The site on this VOC domain-containing protein posed a problem of mixed chemistry. Aromatic and aliphatic side chains, which favor burial, lay among charged groups and backbone amides, which need partners once water is displaced. A 126-residue nanobody had to accommodate both across strands, loops and a stretch of helix.

Target sequence: MIKFAYTILYVQNVTKTVDFYEKAFGFTRKFIAPGNDYAELLVGETTLSFAAVALAKTNLKNGFIESNLEDKPFGIEIGFTTDNVIETIATAEKAGALIVENPKTKPWGQTVAYLRDPDGFLIEICTPMN

Starting nanobody: EVQLVESGGGLVQPGGSLRLSCAASGRTSSIEVMAWFRQAPGQEREFVAGILLHVYIFLYADSVRGRFTNSRDNSKNTLYLQMNSLRAEDTAVYYCAALVDLVIVDLNSPSEYDYWGQGTLVTVSS

Here is the predicted structure of the unmutated complex.
Amino acid sequence: MIKFAYTILYVQNVTKTVDFYEKAFGFTRKFIAPGNDYAELLVGETTLSFAAVALAKTNLKNGFIESNLEDKPFGIEIGFTTDNVIETIATAEKAGALIVENPKTKPWGQTVAYLRDPDGFLIEICTPMN
Amino acid sequence: EVQLVESGGGLVQPGGSLRLSCAASGRTSSIEVMAWFRQAPGQEREFVAGILLHVYIFLYADSVRGRFTNSRDNSKNTLYLQMNSLRAEDTAVYYCAALVDLVIVDLNSPSEYDYWGQGTLVTVSS
């Protein structure tokens, strides 16, 4: 049986990225591995994790494009829901996020905003669907 | 309900090599981390190397990175530690440890690990 087990973001400094997600969104780390090359966040039923670019390169001989804020975000997004989008994006900006799209109420009633984390990954912050 | 048995310790000269084995038995499907710790006389146990089994990522302490290499035989539930370029400061009892609940833990801390082997002595001296 196939399960969606985890998403791994490749980042330059795992410890700094974990610190960002803890400060911005209040997540708790599950662990940072010895050597600081891999970490997992406690984010619910699936796993959001981070691997150092150097570690990821040991597994991928043909490499990959590294995320950064100087380039456009990859065509993926990480979505988090909250009852208070305005407060959440303000906290995330203070922690180091870049606001890409300010909160807007969509025709279906959801409030949605978009951020980039300090590694350049695209994050959607939105209200839950009722 | 997990048993860990180390082997492969011994006396070796500086610059030499040694290969340690840790065989796991019992409820091995519940193990999420297998790790090597070491303890020199008068010191606390310290993390050396290990594997995160759910993502198959090998971990190394900075003091051994580049000299020690983990590998694993999944069919035998055995973790291997290849130790090259051994130094006098690598002299210690090496312990295998296993952890079954990888949530909100400090993997460098021996107190986080649920199961331990009896240890195998590695002596590096000329």

All structures and binding changes here came from computation on predicted interfaces, and none was measured. Numbering runs sequentially along each chain, without an antibody scheme. Every mutation was in the binder, and each variant was built on and compared with the working design, the best found up to that point.

## Variant 1

The first variant was p.Leu52Pro + p.Ile57Val + p.Leu107Phe. In CDR2, Leu52 had rested on target Phe31 and Tyr38, and Ile57 on target Tyr38 and Leu55; in CDR3, Leu107 had met target Phe31 and Pro34. Introducing the three gave a large decline in predicted binding, with no reliable pose. Proline may have distorted CDR2, but the mutations could not be judged separately.

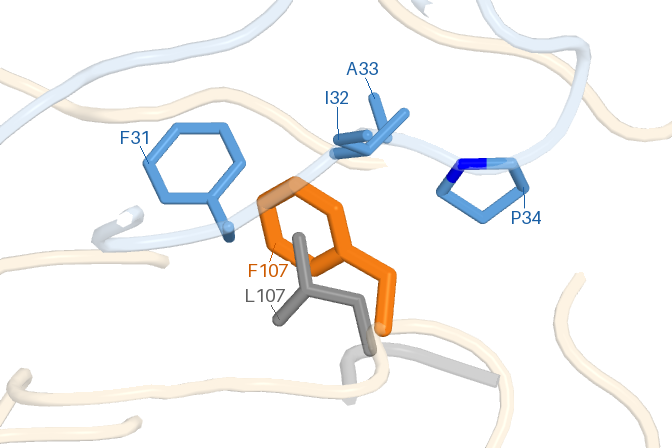
Close-up of p.Leu107Phe with target Phe31, Ile32, Ala33 and Pro34, showing the old side chain in gray, the new one in orange and the target in blue. Only one of the repeated predictions is pictured each time, with dashes for its possible hydrogen bonds; only those that persist from model to model count as bonds in the text.

## Variant 2

The mutation p.Val103Asp replaced a CDR3 valine that only grazed target Lys30. It was flagged as probably tighter and became the working design. Asp103 lightly touched target Lys30 and Phe31. Binder Arg65 gained a hydrogen bond to the target Gly35 backbone, while binder Ile104 lost its backbone bond to Lys30. A carboxylate near lysine may have been electrostatically favorable, although no salt bridge appeared.

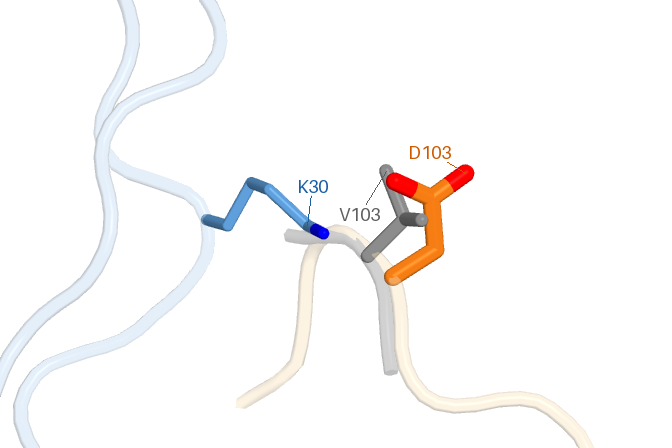
Close-up of p.Val103Asp with target Lys30.

## Variant 3

In p.His54Phe + p.Val55Leu + p.Leu102His, the old His54 had hydrogen-bonded to target Glu40, Val55 had lain against target Tyr6 and Tyr38, and Leu102 against target Phe31. The set was expected to lower affinity sharply, and its pose was uncertain. A phenyl ring cannot donate a hydrogen bond to glutamate, and histidine is more polar than leucine, so either could have contributed.

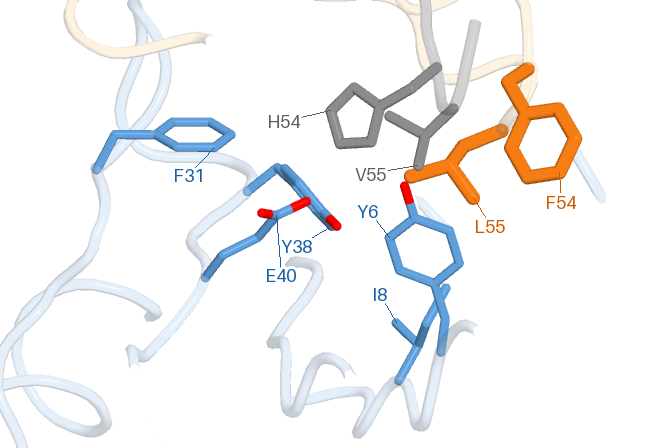
Close-up of p.Val55Leu and p.His54Phe with target Tyr6, Ile8, Phe31, Tyr38 and Glu40.

## Variant 4

Next, p.Leu52Asp + p.Ile57Ala + p.Asn108Thr changed both CDR2 residues noted in variant 1, on target Tyr38, and an asparagine on target Pro34. The result was a steep fall in predicted binding, without a dependable pose. Placing a charge against aromatic rings while trimming nearby hydrophobic bulk was a plausible cause.

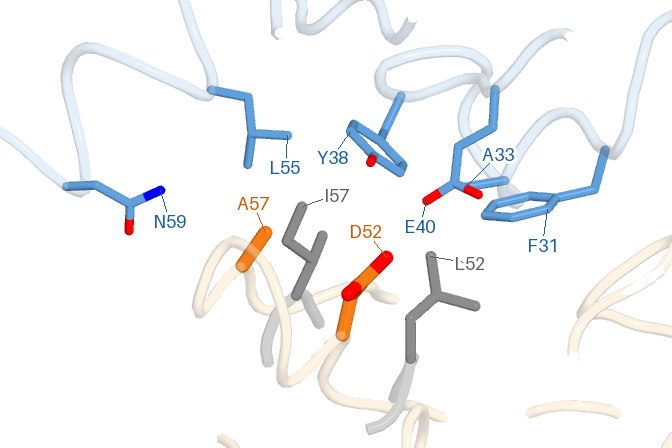
Close-up of p.Leu52Asp and p.Ile57Ala with target Phe31, Ala33, Tyr38, Glu40, Leu55 and Asn59.

## Variant 5

Here p.Leu102His alone replaced the CDR3 leucine on target Phe31. It was predicted to be far looser than the working design. His102 kept no stable target contact, binder Val105 lost its backbone bond to target Lys30, and binder Leu107 left Phe31. New contacts from binder His54 to target Tyr6 and binder Ile104 to Phe31 did not compensate. Leucine apparently helped seat the loop, and its loss could have sufficed to explain variant 3.

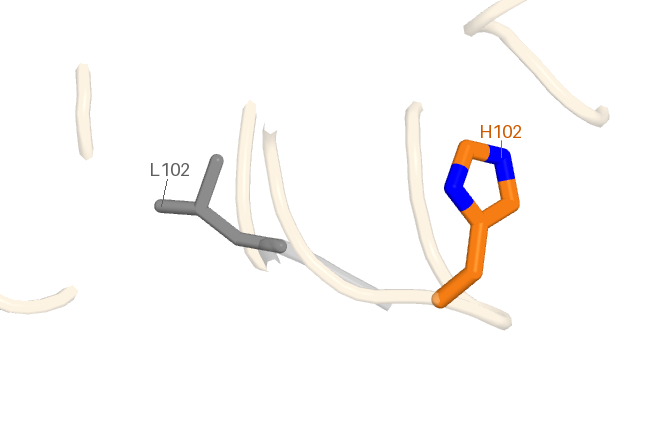
Close-up of p.Leu102His, with the old binder laid onto the new pose and no target residue near enough to draw.

## Variant 6

In p.Leu52Pro + p.Ile104Tyr + p.Val105Glu, Leu52 had covered target Phe31 and Tyr38, and Ile104 had brushed target Thr28, Arg29, Lys30 and Leu42. Val105 had touched Phe31 and bonded to Lys30, backbone to backbone. Expected affinity dropped greatly, and the binder could not be placed with confidence. Losing two aliphatic partners of Phe31 may have been responsible.

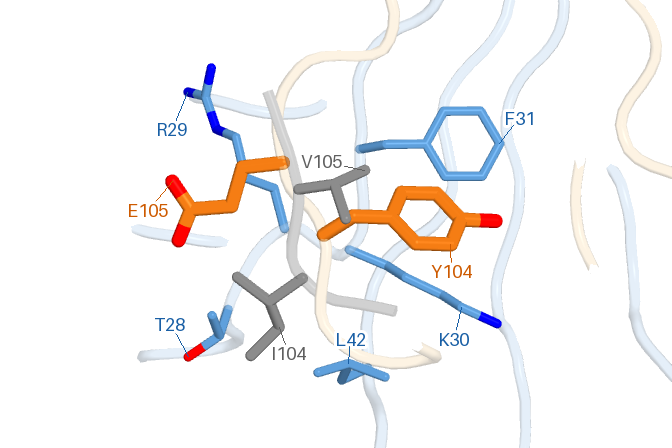
Close-up of p.Ile104Tyr and p.Val105Glu with target Thr28, Arg29, Lys30, Phe31 and Leu42.

## Variant 7

The mutation p.Leu107Ala shortened the side chain on target Phe31 and Pro34. Introducing it gave no real shift in predicted binding, and it was not kept. Ala107 retained both contacts, reached target Ala33 and formed a backbone hydrogen bond with target Ile32. Binder Val33 and His54 gained Phe31, and binder Leu52 gained Ala33, but binder Leu59 left Ala33 and Arg65 lost its bond to target Gly35. A closer backbone approach seemed to be offset by these losses.

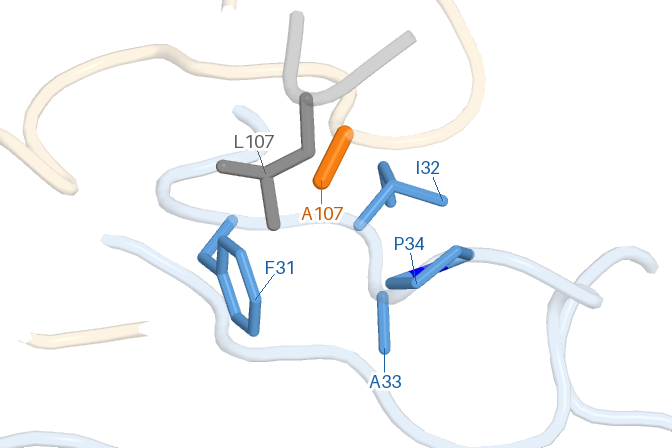
Close-up of p.Leu107Ala with target Phe31, Ile32, Ala33 and Pro34.

## Variant 8

The combination p.Leu52Phe + p.Asp103Arg + p.Asn108Tyr altered the leucine on target Phe31 and Tyr38, the aspartate near target Lys30 and the asparagine on target Pro34. It was flagged as probably much looser, with no trustworthy pose. Arginine may have been repelled by Lys30, or the added rings may have crowded the interface.

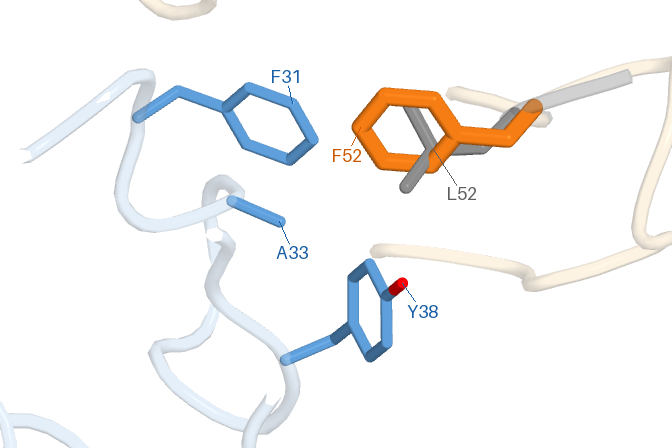
Close-up of p.Leu52Phe with target Phe31, Ala33 and Tyr38, the variant laid onto the earlier design's pose.

## Variant 9

In p.Leu52Glu + p.Val55Ile + p.Ile104Leu, the first two positions had shared target Tyr38, while Ile104 had skimmed the target strand around Thr28. The set was expected to weaken affinity severely, and no convincing pose emerged. Two swaps were conservative, which cast suspicion on the glutamate beside aromatic rings without isolating it.

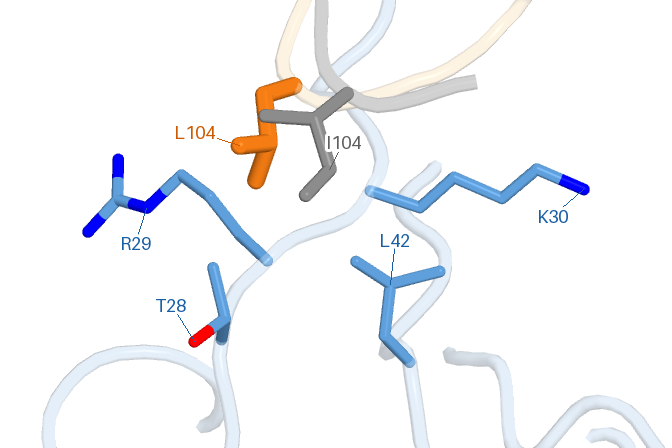
Close-up of p.Ile104Leu with target Thr28, Arg29, Lys30 and Leu42.

## Variant 10

Before p.Leu59Trp + p.Val105Asp + p.Asn108Leu, Leu59 had touched target Ala33, Val105 target Lys30 and Phe31, and Asn108 target Pro34. The mutations brought a large decline in predicted binding and left the pose unresolved. Aspartate suits extended backbone pairing less well than valine, which was one possible reason; the bulk of tryptophan was another.

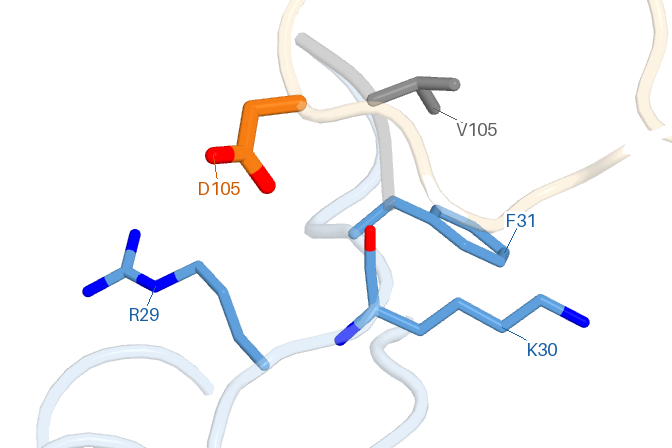
Close-up of p.Val105Asp with target Arg29, Lys30 and Phe31.

## Variant 11

On its own, p.Leu107Phe enlarged the residue lying on target Phe31 and Pro34. It was judged probably looser than the working design. Phe107 kept both contacts and binder His54 gained target Tyr6, but binder Asn108 came away from Pro34. Since alanine had been tolerated here, the ring may have been too large to let its neighbor settle.

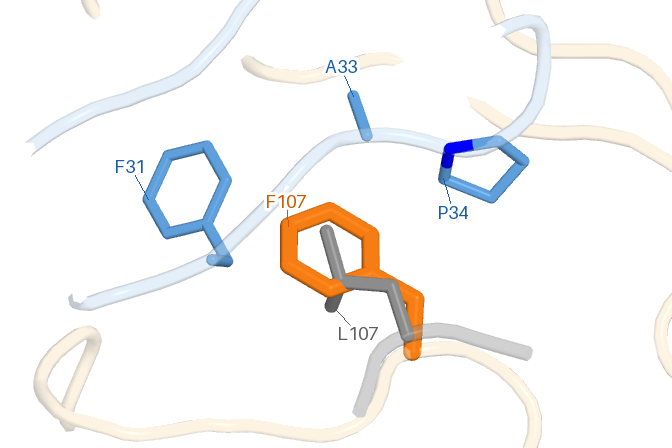
Close-up of p.Leu107Phe with target Phe31, Ala33 and Pro34.

## Variant 12

The set p.Leu52Phe + p.His54Tyr + p.Leu102Ile replaced two leucines on target Phe31, the first also on Tyr38, and the histidine bonded to target Glu40. It was expected to lower affinity greatly. Yet Phe52 kept its partners and added target Ala33, Tyr54 bonded to Glu40 and touched target Tyr6, and Ile102 still met Phe31. The contacts did not explain the loss.

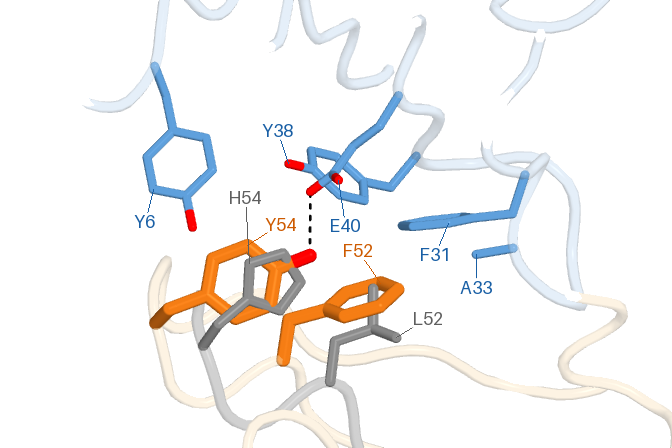
Close-up of p.His54Tyr and p.Leu52Phe with target Tyr6, Phe31, Ala33, Tyr38 and Glu40.

## Variant 13

The single mutation p.Val55Leu lengthened the CDR2 side chain on target Tyr6 and Tyr38. It left predicted binding about the same and was not carried forward. The leucine met the same rings, and binder His54 gained Tyr6. Either aliphatic residue seemed adequate, making this swap an unlikely cause of the loss in variant 3.

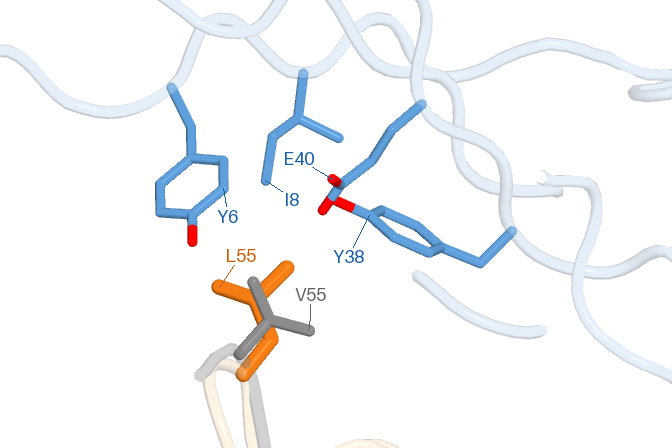
Close-up of p.Val55Leu with target Tyr6, Ile8, Tyr38 and Glu40.

## Variant 14

In p.Ile57Tyr + p.Ile104Phe + p.Leu107Ala, Ile57 had contacted target Tyr38 and Leu55, Ile104 had grazed the Thr28 strand, and Leu107 had covered target Phe31 and Pro34. The variant was flagged as probably tighter, and all three mutations joined Asp103 in the working design.

Tyr57 kept the old contacts and extended to target Ala51, Ala56 and Asn59. Phe104 settled on Thr28 and restored the backbone bond to target Lys30, while Ala107 again reached target Ala33 and bonded to Ile32. Binder Leu59 moved from Ala33 to Pro34, and Arg65 lost its Gly35 bond. Because alanine alone had been neutral, wider aromatic coverage was a likely contributor, though neither ring was tested separately.

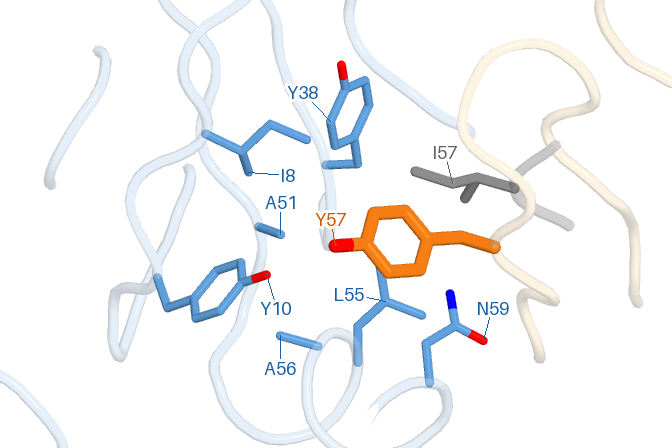
Close-up of p.Ile57Tyr with target Ile8, Tyr10, Tyr38, Ala51, Leu55, Ala56 and Asn59.

## Variant 15

The mutation p.Tyr56Phe removed the hydroxyl from a CDR2 residue whose backbone bonded to target Asn59. It was expected to leave affinity intact and was not adopted. Phe56 made the same bond, suggesting that the hydroxyl contributed little.

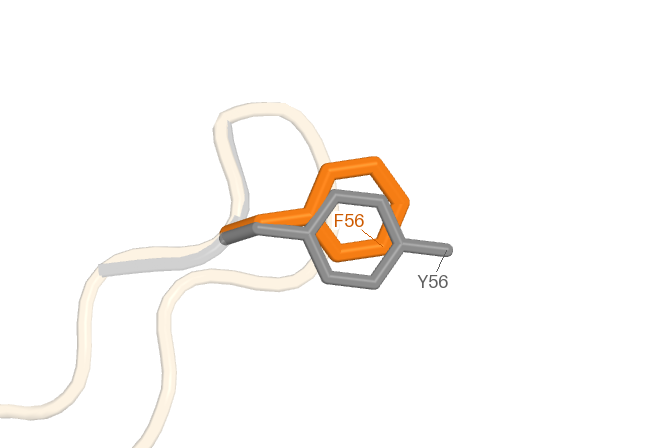
Close-up of p.Tyr56Phe, with no target residue near enough to draw.

## Variant 16

At the base of CDR3, p.Leu99Trp replaced a leucine in faint contact with target Phe31. Introducing it gave a large decline in predicted binding. Trp99 pressed against Phe31, but binder Val105 lost both that ring and its backbone bond to target Lys30, and binder Asp106 left target Ile32. The indole probably displaced the paired stretch of CDR3.

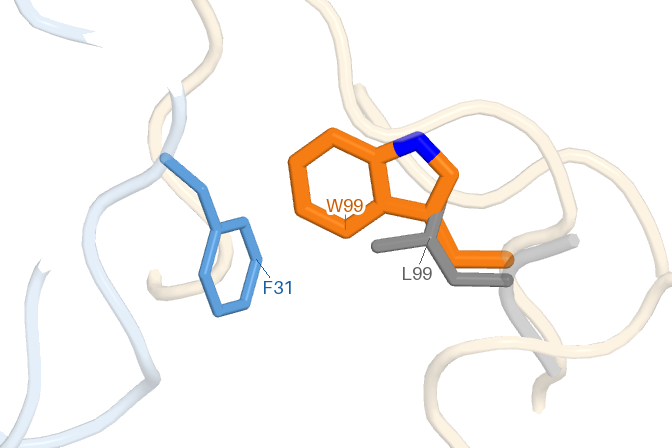
Close-up of p.Leu99Trp with target Phe31.

## Variant 17

In p.Phe58Tyr + p.Asp106Glu + p.Tyr113Gly, Asp106 had rested on target Ile32, while Phe58 and Tyr113 had just reached target Leu55 and Pro34, respectively. The variant was predicted to be far looser. Tyr58 still grazed Leu55, but Glu106 and Gly113 had no lasting target contact. Binder Phe37 and Leu99 gained Pro34, whereas binder Leu59 lost it, Val33 left target Phe31, and Val105 lost its Lys30 bond. CDR3 appeared to have shifted, though no single mutation could be blamed.

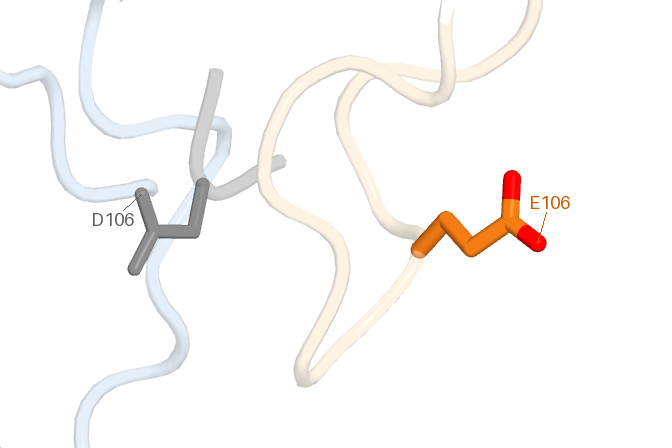
Close-up of p.Asp106Glu, with the old binder laid onto the new pose and no target residue near enough to draw.

## The final design

The best overall was variant 14, carrying p.Ile57Tyr + p.Val103Asp + p.Ile104Phe + p.Leu107Ala. It was predicted to bind far better than the starting nanobody, with moderate confidence in the interface.

Final sequence: EVQLVESGGGLVQPGGSLRLSCAASGRTSSIEVMAWFRQAPGQEREFVAGILLHVYYFLYADSVRGRFTNSRDNSKNTLYLQMNSLRAEDTAVYYCAALVDLDFVDANSPSEYDYWGQGTLVTVSS

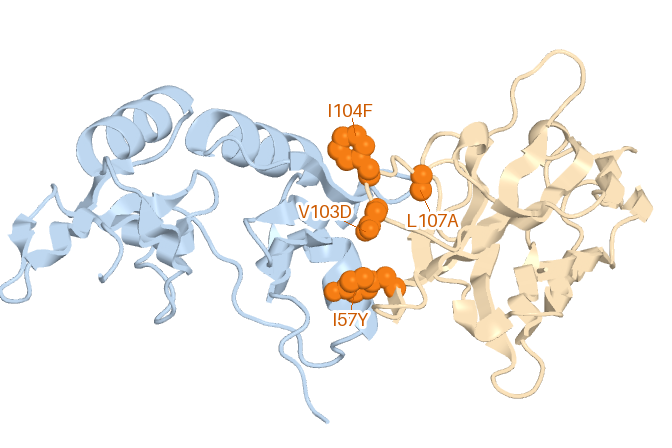
The final complex, with the target in pale blue, the binder in pale orange and side chains that differ from the start as orange spheres.

## What the predictions favored

The predictions favored hydrophobic cover for target Phe31 and Tyr38, supplied by binder Leu52, Leu102, Val105 and valine or leucine at 55. They also favored backbone pairing of binder residues 104, 105 and 107 with target Lys30 and Ile32. The best design placed tyrosine at binder 57 toward the target helix, phenylalanine at 104 on target Thr28, a small residue at 107 and aspartate at 103 near Lys30.

Around that core, binder His54 hydrogen-bonded to target Glu40, and framework Arg65 formed a salt bridge with target Asp37. Binder Phe47, Leu59 and Asn108 met target Pro34, with Asn108 also bonding to Gly35 and Asn36.

The clearest changes to avoid were histidine at binder 102 and added aromatic bulk at 99 or 107. Every variant that replaced Leu52 or Asn108, or made Val105 acidic, also fared far worse, though always alongside other mutations. Above all, the predictions disfavored gaining a side-chain contact at the expense of the pairing between CDR3 and the target strand.